# Designing a nanobody against a putative polyglutamine synthesis accessory protein

The surface this nanobody covers is a stretch of alanine-rich helices and neighbouring loops, with charged residues scattered around it. It belongs to a putative polyglutamine synthesis accessory protein from Actinomycetes, possibly just one domain.

Target: MAYLPEVSAATAGALAERIAGTVRPADLVVVSVHWGSNWGHEVPDEHVEFAHALVDAGVHVVHGHSSHHPRPVERYRGRLILYGCGDLIDDYEGIGGQETYRPELRLLHLPTLDAATGELRRLRLVPVRMRRMRLQPATPAEAGWLADLLDALGRPSGTRFIRTPEGVLTLR

Starting nanobody: EVQLQASGGGLVQAGGSLRLSCAASRSDLTLIETGWYRQAPGKQRELVASITLLGRTNYPDSVKGRFAISRDNAENTVYLQMNSLKPEDTAVYYCNTRDITKREFWGQGTQVTVSS

In silico complex, binder last:
């Protein structure tokens, strides 16, 4: 685990150089970054620039985390960037004051990558509801709400999801 | 600022091989992608190969399987191995690099001539 003093072009460069010193030819590279606030859909421009710089340097997935709800999903140059994934199983369902984010609604993230190229082949998101430390399938209305949210958040990057008959969200 | 020194061009018979080198001057900049481009007389400059800092490569179909790009991190140098050369590969070859802020730097061209 590496600590970043800030999110910037310089820190993206330093991280990429460090990775280059240890990466092996067959590796798929995932960078997981704890960044941003726990609440809020906004993604600072610096986070976008940082993620894009990592992908441009050859990183296959940028996995952002900290938020208790989804943040935008971006496909950039064929690579997956998740700006915030929310929670899956925990006891945060009762946090007062943040009900508009609907933190009890969660997503299981299932990316499929091409093993040779690292290209994102498919992203499936499985909507679930957290209650008393148990995951239940989301209702059709809850899945629709999540799909609409993700489409709205992804509009600047052209990201859209299609809901399957089984209620799974599939990156278009 | 980064200065690029391209070398290794020359005259070769069809079916032959050449190896181009692109050496970057030392700098504080992180260079995240380096590529080779070529331009034949009367044609637009086109990408031939690129490699990222982490070693990911890209090739157009016209050279895939014949050309191989590689990098030497210790020497700040990128190589283009060109095999099975054809007369249509005749061009001036340029290397280009892009830093973390997406600024581009170009080297001088090196002539590659493939005789039939």
């Amino acid at each position: 685990m590496a600590y970043l003093p800030e999110v910037s072009a310089a820190t993206a460069g330093a991280l990429a150089e460090r990775i280059a010193g240890t990466v092996r030819p067959a590796d798929l590279v995932v960078v997981s970054v704890h960044w941003g606030s726990n609440w809020g859909h906004e993604v600072p421009d610096e986070h976008v620039e940082f993620a894009h710089a990592l992908v441009d340097a050859g990183v296959h997935v940028v996995h952002g985390h900290s938020s208790h709800h989804p943040r935008p999903v971006e496909r950039y140059r064929g690579r997956l960037i998740l700006y915030g994934c929310g929670d899956l199983i925990d006891d945060y369902e009762g946090i007062g004051g943040q009900e508009t984010y609907r933190p009890e609604l969660r997503l299981l993230h299932l990316p499929t990558l091409d093993a040779a190229t690292g290209e994102l082949r498919r992203l499936r998101l499985v909507p679930v509801r957290m209650r008393r430390m148990r995951l239940q399938p989301a209702t059709p209305a809850e899945a629709g709400w999540l799909a609409d949210l993700l489409d709205a958040l992804g509009r600047p990057s052209g990201t859209r999801f299609i809901r399957t008959p089984e209620g799974v969200l599939t990156l278009r | 600022e980064v200065q690029l020194q391209a070398s290794g061009g020359g005259l070769v018979q069809a079916g032959g091989s050449l190896r181009l080198s692109c050496a970057a001057s030392r700098s504080d900049l992180t260079l995240i992608e380096t590529g080779w481009y070529r331009q034949a007389p009367g044609k637009q400059r086109e990408l031939v190969a690129s490699i990222t800092l982490l070693g990911r490569t890209n090739y157009p179909d016209s050279v895939k399987g014949r050309f191989a790009i590689s990098r030497d991190n210790a020497e700040n140098t990128v190589y283009l191995q060109m095999n099975s050369l054809k007369p249509e590969d005749t061009a001036v070859y340029y290397c280009n690099t892009r830093d973390i802020t997406k600024r581009e730097f170009w080297g001088q061209g090196t002539q590659v001539t493939v005789s039939s």

All structures and outcomes here are computed by a prediction model, and real binding may differ. Residues are numbered sequentially along each chain, without an antibody scheme. Every swap is in the binder, and each mutant is built on and compared with the best design so far.

## CDR2 and the hydrophobic patch

Binder L54 lies against target I19, A20, V29 and A57 to V59, and its backbone hydrogen-bonds to A57. What does L54T do?

Result: Predicted affinity decreases sharply. Threonine keeps the backbone bond and adds another to A57, but loses the packing. It is probably too short and polar for this patch.

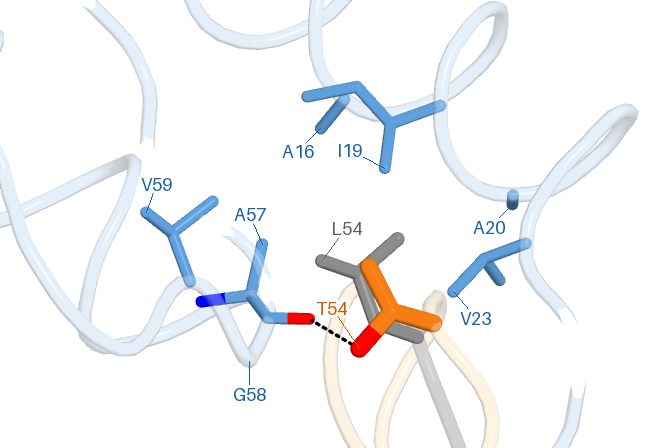
L54T near target I19, A20 and V59, with the old side chain gray, the new one orange and target residues blue. Only one of the repeated predictions is pictured each time, with dashes for its possible hydrogen bonds; a bond that most other predictions lack is treated as absent in the text.

Binder T52 touches and hydrogen-bonds to target A57, while binder R56 bonds to target H60 and the backbones of D27 and G58. How do T52V and R56Y fare together?

Result: Predicted binding is stronger, and both swaps carry forward. Valine touches target A57 and G58; tyrosine keeps the D27 bond and reaches V23, as binder L54 now does. Added nonpolar contact may explain the gain, though neither swap can be credited alone.

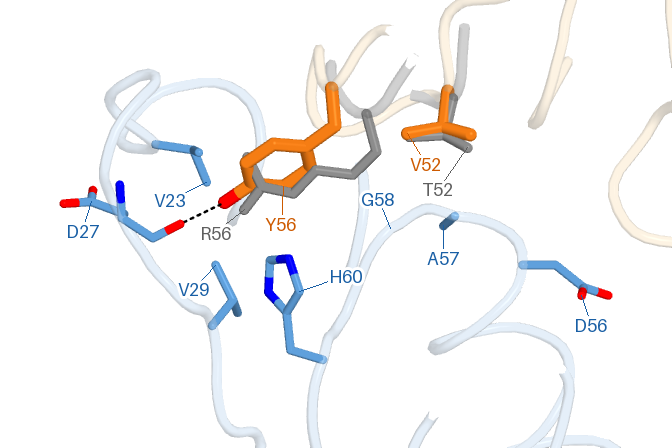
R56Y and T52V beside target V23, D27, A57 and G58.

## The helical face

In CDR1, T30 rests on target G13 and E17, hydrogen-bonding to the latter. What happens with T30L?

Result: Predicted affinity is about unchanged, so threonine stays. Leucine touches both residues without the hydrogen bond, suggesting that the bond is dispensable.

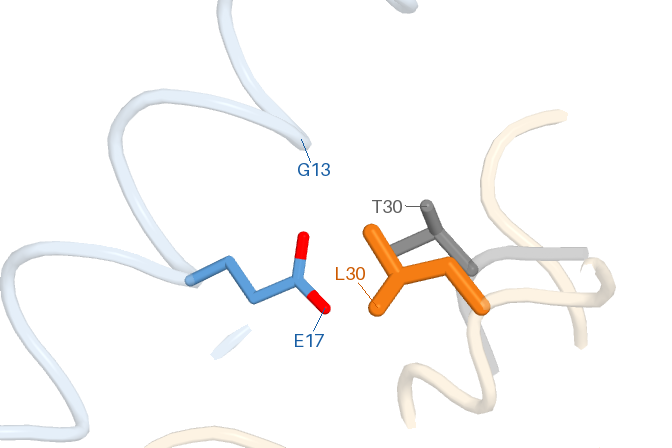
T30L beside target G13 and E17.

Now T30R changes that same contact, while L54V shortens the leucine on the hydrophobic patch. What is the combined effect?

Result: The pair is predicted to weaken binding. Arginine forms a salt bridge with target E17, but valine misses V23, V29 and V59. Lost packing plausibly outweighs the bridge, although the swaps are not separated.

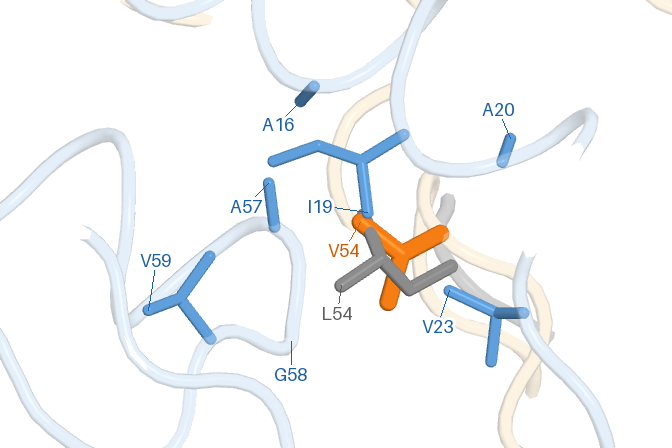
L54V among target I19, V23 and V59.

Binder I32 touches target D56 and A57, and I100 in CDR3 touches A9, G13 and A53. What about I32H with I100V?

Result: The predicted effect is negative. Histidine only grazes target G13, and valine retains just A9. Thinner packing at either site could be responsible.

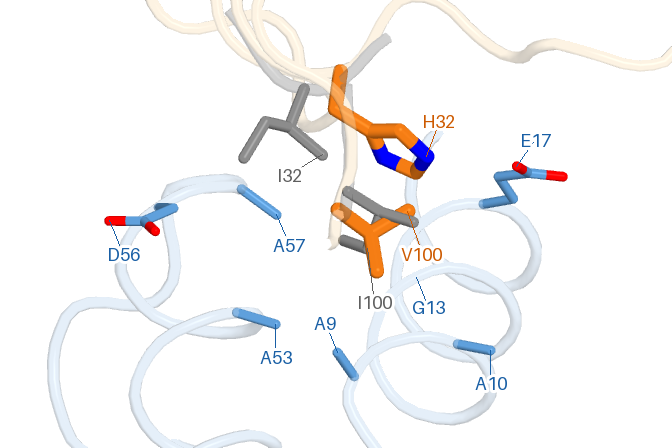
I100V and I32H near target A9, A53, D56 and A57.

Binder R98 forms a salt bridge with target D56 but sits near the like-charged R77. How does R98H fare alongside L54Y on the hydrophobic patch?

Result: This mutant is expected to be a much weaker binder, and the model cannot place it reliably. A crowded tyrosine or a lost salt bridge might be the cause, but there are no dependable contacts to check.

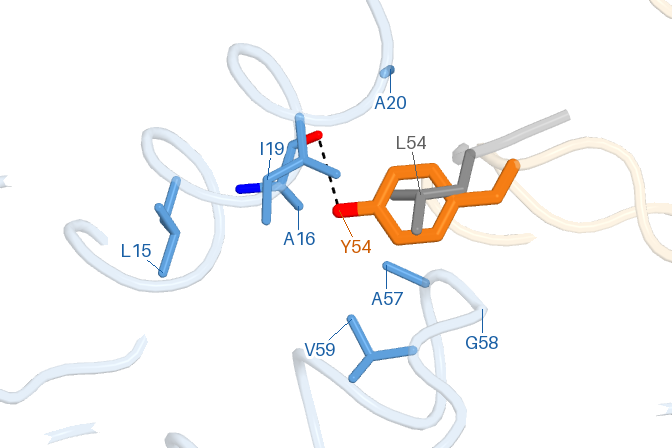
L54Y near target A16, I19 and A20.

I32V removes a single carbon from the side chain touching target D56 and A57. Does that matter?

Result: Predicted affinity increases, and V32 joins the best design so far. Valine keeps both contacts, and binder K102 gains a hydrogen bond to target H52. The smaller residue may let the loops settle more comfortably.

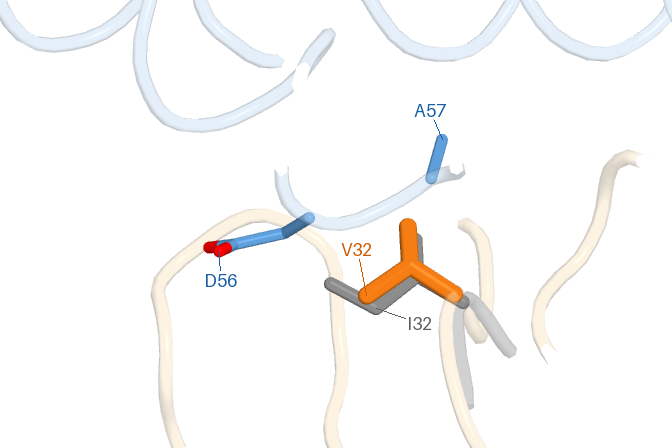
I32V against target D56 and A57.

Binder D28 and L31 make no lasting target contact, while I100 now touches target A9 and A53. What follows from D28Y, L31I and I100V together?

Result: The trio is predicted to strengthen binding, and all three are kept. V100 touches the same alanines, and the other two still make no steady contact, so the contacts do not explain the gain.

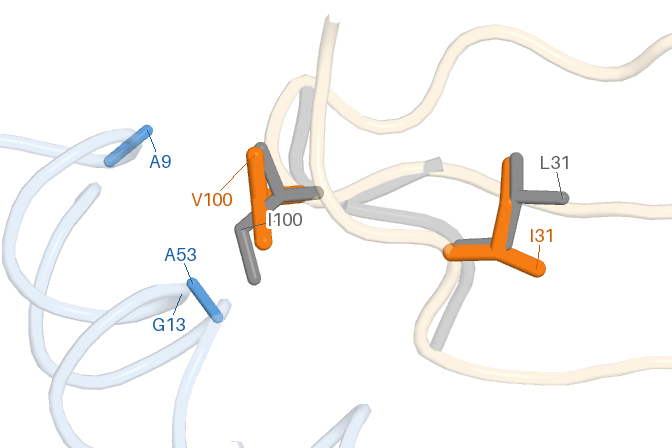
I100V and L31I with target A9, G13 and A53.

## The target's loops and polar edge

Binder Y56 lies on target V23, G58 and H60 and hydrogen-bonds to the D27 backbone. What does Y56Q do?

Result: Predicted binding barely changes, and tyrosine stays. Glutamine touches only target G58 but bonds to its backbone, which may offset the lost packing.

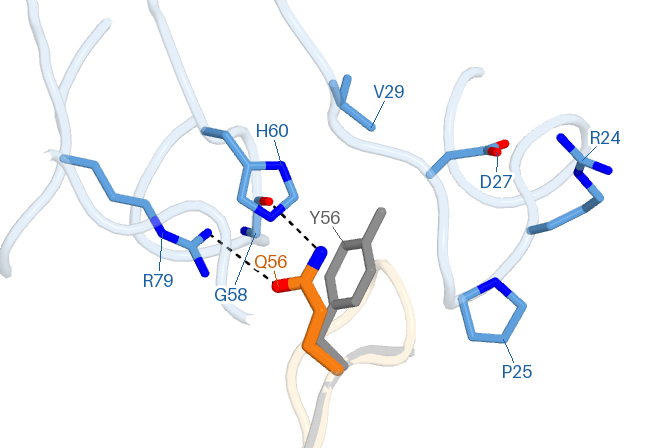
Y56Q near target D27, G58 and H60.

And if Y56L puts leucine in place of that same tyrosine?

Result: Predicted binding is weaker. Leucine touches target G58 and H60 without a hydrogen bond, and binder L54 loses A16 and V23. The contrast with glutamine suggests that this position benefits from a hydrogen-bond donor.

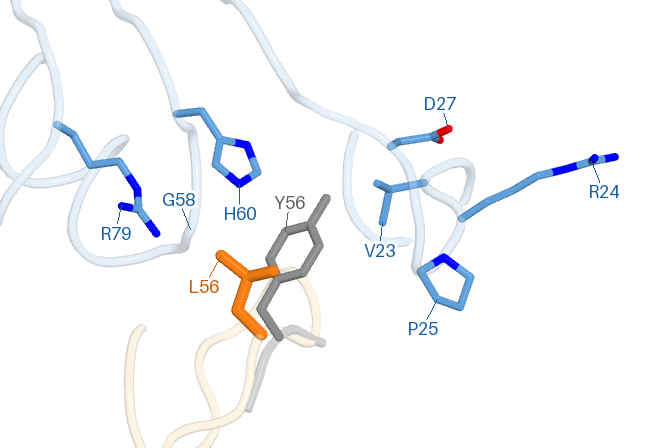
Y56L near target V23, G58 and H60.

Binder E33 forms a salt bridge with target R77. What happens when E33Q removes the charge?

Result: The predicted effect is roughly neutral, so glutamate remains. Glutamine hydrogen-bonds to R77, which apparently serves about as well.

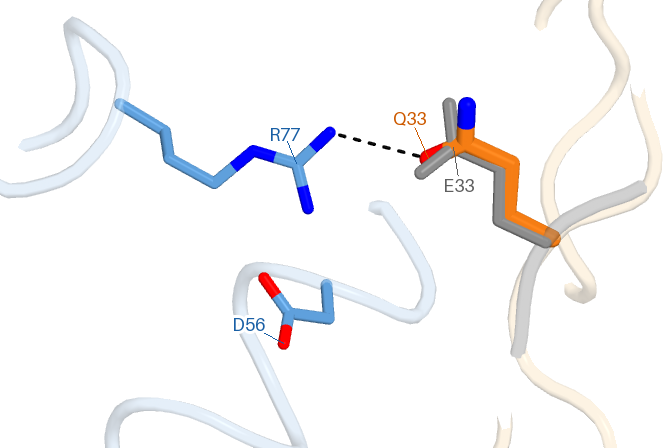
E33Q beside target D56 and R77.

Y56W enlarges the ring lying on target V23, G58 and H60. How does it compare?

Result: Predicted affinity holds about level, and tyrosine is retained. Tryptophan adds target P25 and bonds to the backbone of G58 instead of D27. Like glutamine, it can donate a hydrogen bond; its extra surface seems to add little.

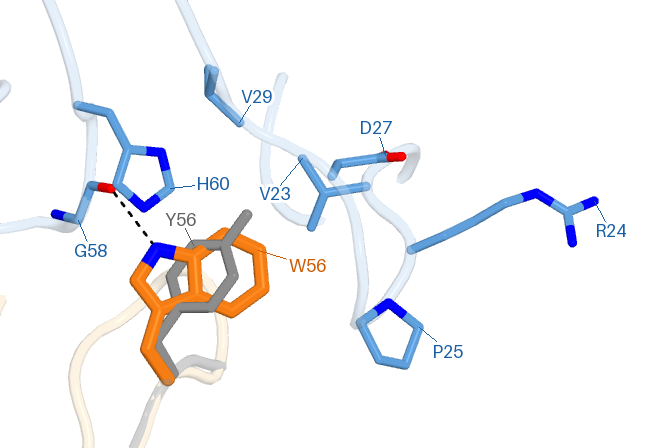
Y56W among target V23, P25, G58 and H60.

Y56M replaces that same ring, while V100Y changes the valine on target A9 and A53. What do they do together?

Result: The predicted effect is strongly negative. Methionine only brushes the target's loops, Y100 keeps just A9, and binder T30 loses G13 and E17. The nanobody may be displaced, and either swap could contribute.

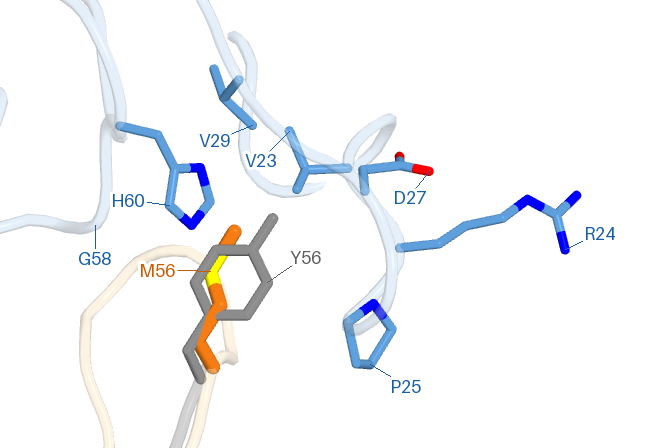
Y56M near target V23, D27, G58 and H60.

## Around the central helices

Binder L53 touches target A16, E17 and A57, with a backbone hydrogen bond to A57. What does a positive charge, L53K, bring?

Result: Predicted affinity decreases. Lysine keeps those contacts and forms a salt bridge with target E17, but binder T30 loses G13 and E17. The lysine may compete with its neighbour for the glutamate.

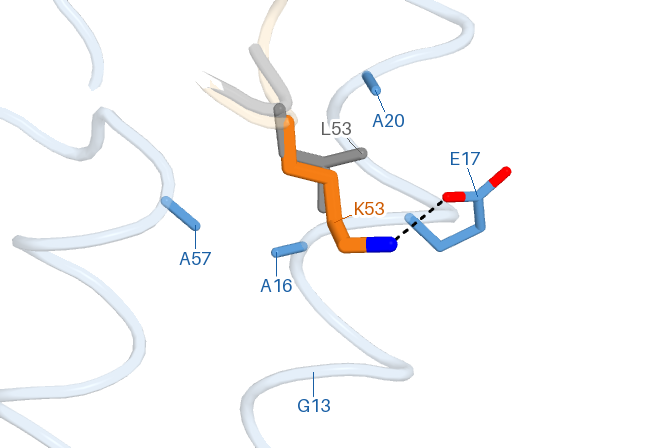
L53K beside target A16, E17 and A57.

Binder V32 touches target D56 and A57, L54 fills the hydrophobic patch, and Y56 bonds to target D27. What comes of V32D, L54Y and Y56F together?

Result: Predicted binding is far weaker, with no trustworthy placement. Aspartate could repel target D56, tyrosine could crowd the patch, and phenylalanine lacks the bonding hydroxyl. Their shares cannot be separated.

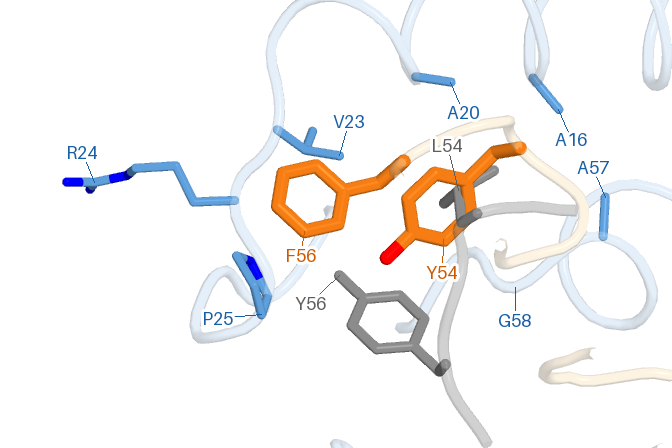
L54Y and Y56F near target A20, V23 and G58.

Binder V52 rests on target A57 and G58. How does the larger V52Y fare?

Result: It is expected to bind about equally well, so valine stays. Tyrosine adds contact with target D56 and a hydrogen bond to R77. There seems to be room here, though the contacts do not show why no gain follows.

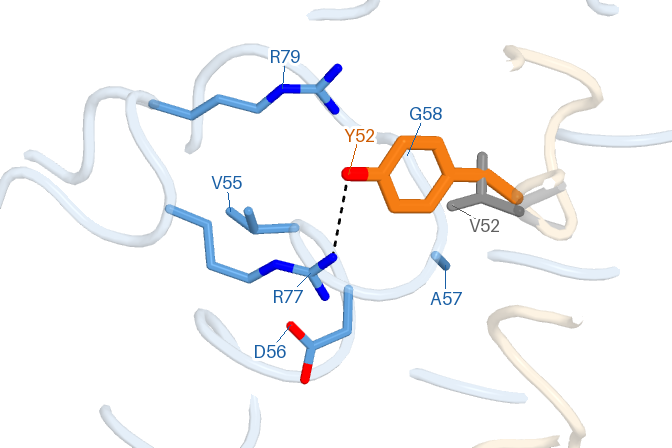
V52Y near target D56, A57 and R77.

Binder V100 sits on target A9 and A53. What does V100Y do alone?

Result: It is predicted to weaken binding greatly. Tyrosine trades target A53 for A10, and binder L54 loses V23. The ring is probably too bulky for this site, and could account for much of the loss when paired with Y56M.

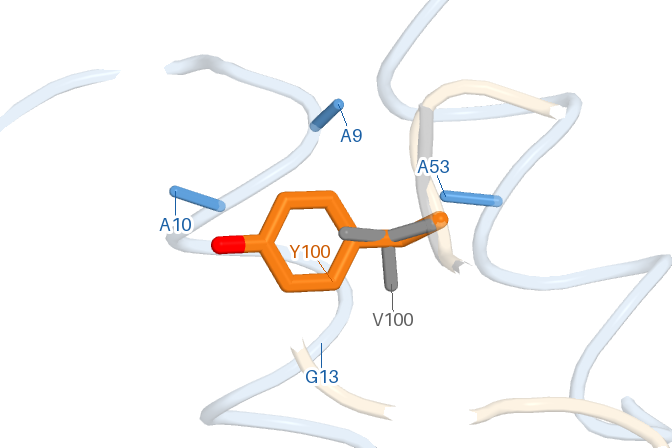
V100Y near target A9, A10 and A53.

## What this target wants

The best design overall carries D28Y, L31I, I32V, T52V, R56Y and I100V. It has a confidently modelled interface and is expected to be a much stronger binder than the start.

Final nanobody: EVQLQASGGGLVQAGGSLRLSCAASRSYLTIVETGWYRQAPGKQRELVASIVLLGYTNYPDSVKGRFAISRDNAENTVYLQMNSLKPEDTAVYYCNTRDVTKREFWGQGTQVTVSS

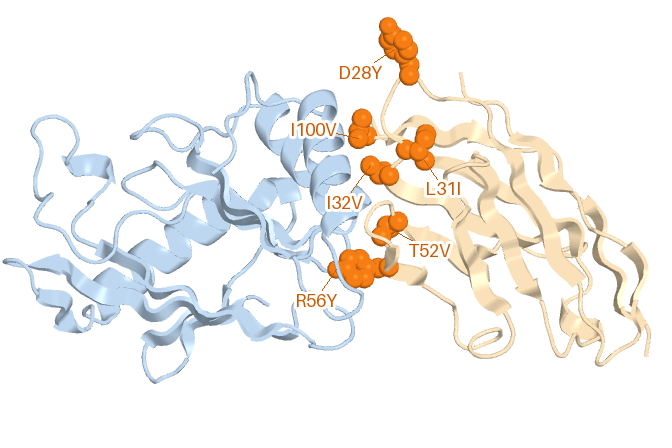
The final complex, with the target pale blue, the binder pale orange and side chains that differ from the start as orange spheres.

The predictions favor a nonpolar centre in CDR2. Binder L53 and L54 both bond to the target A57 backbone, and L54 spreads across the patch around I19, V23, V29 and V59. On either side, they favor compact nonpolar residues: valine at binder 32 against target D56 and A57, and valine at 100 against A9 and A53. Binder 56 appears to want a side chain that hydrogen-bonds to the target's backbone, as tyrosine, glutamine and tryptophan do.

Binder positions 30, 33 and 52 tolerate the single swaps tried. R98 and K102 add polar contacts with target D56 and H52, though their worth is not isolated.

The predictions argue against threonine at binder 54, lysine at 53, leucine at 56 and tyrosine at 100. Valine or tyrosine at 54 and histidine or aspartate at 32 also look unfavorable, though only in combinations. Neither mutant with a new salt bridge to target E17 improves predicted binding, so preserving the snug nonpolar fit looks like the better guide.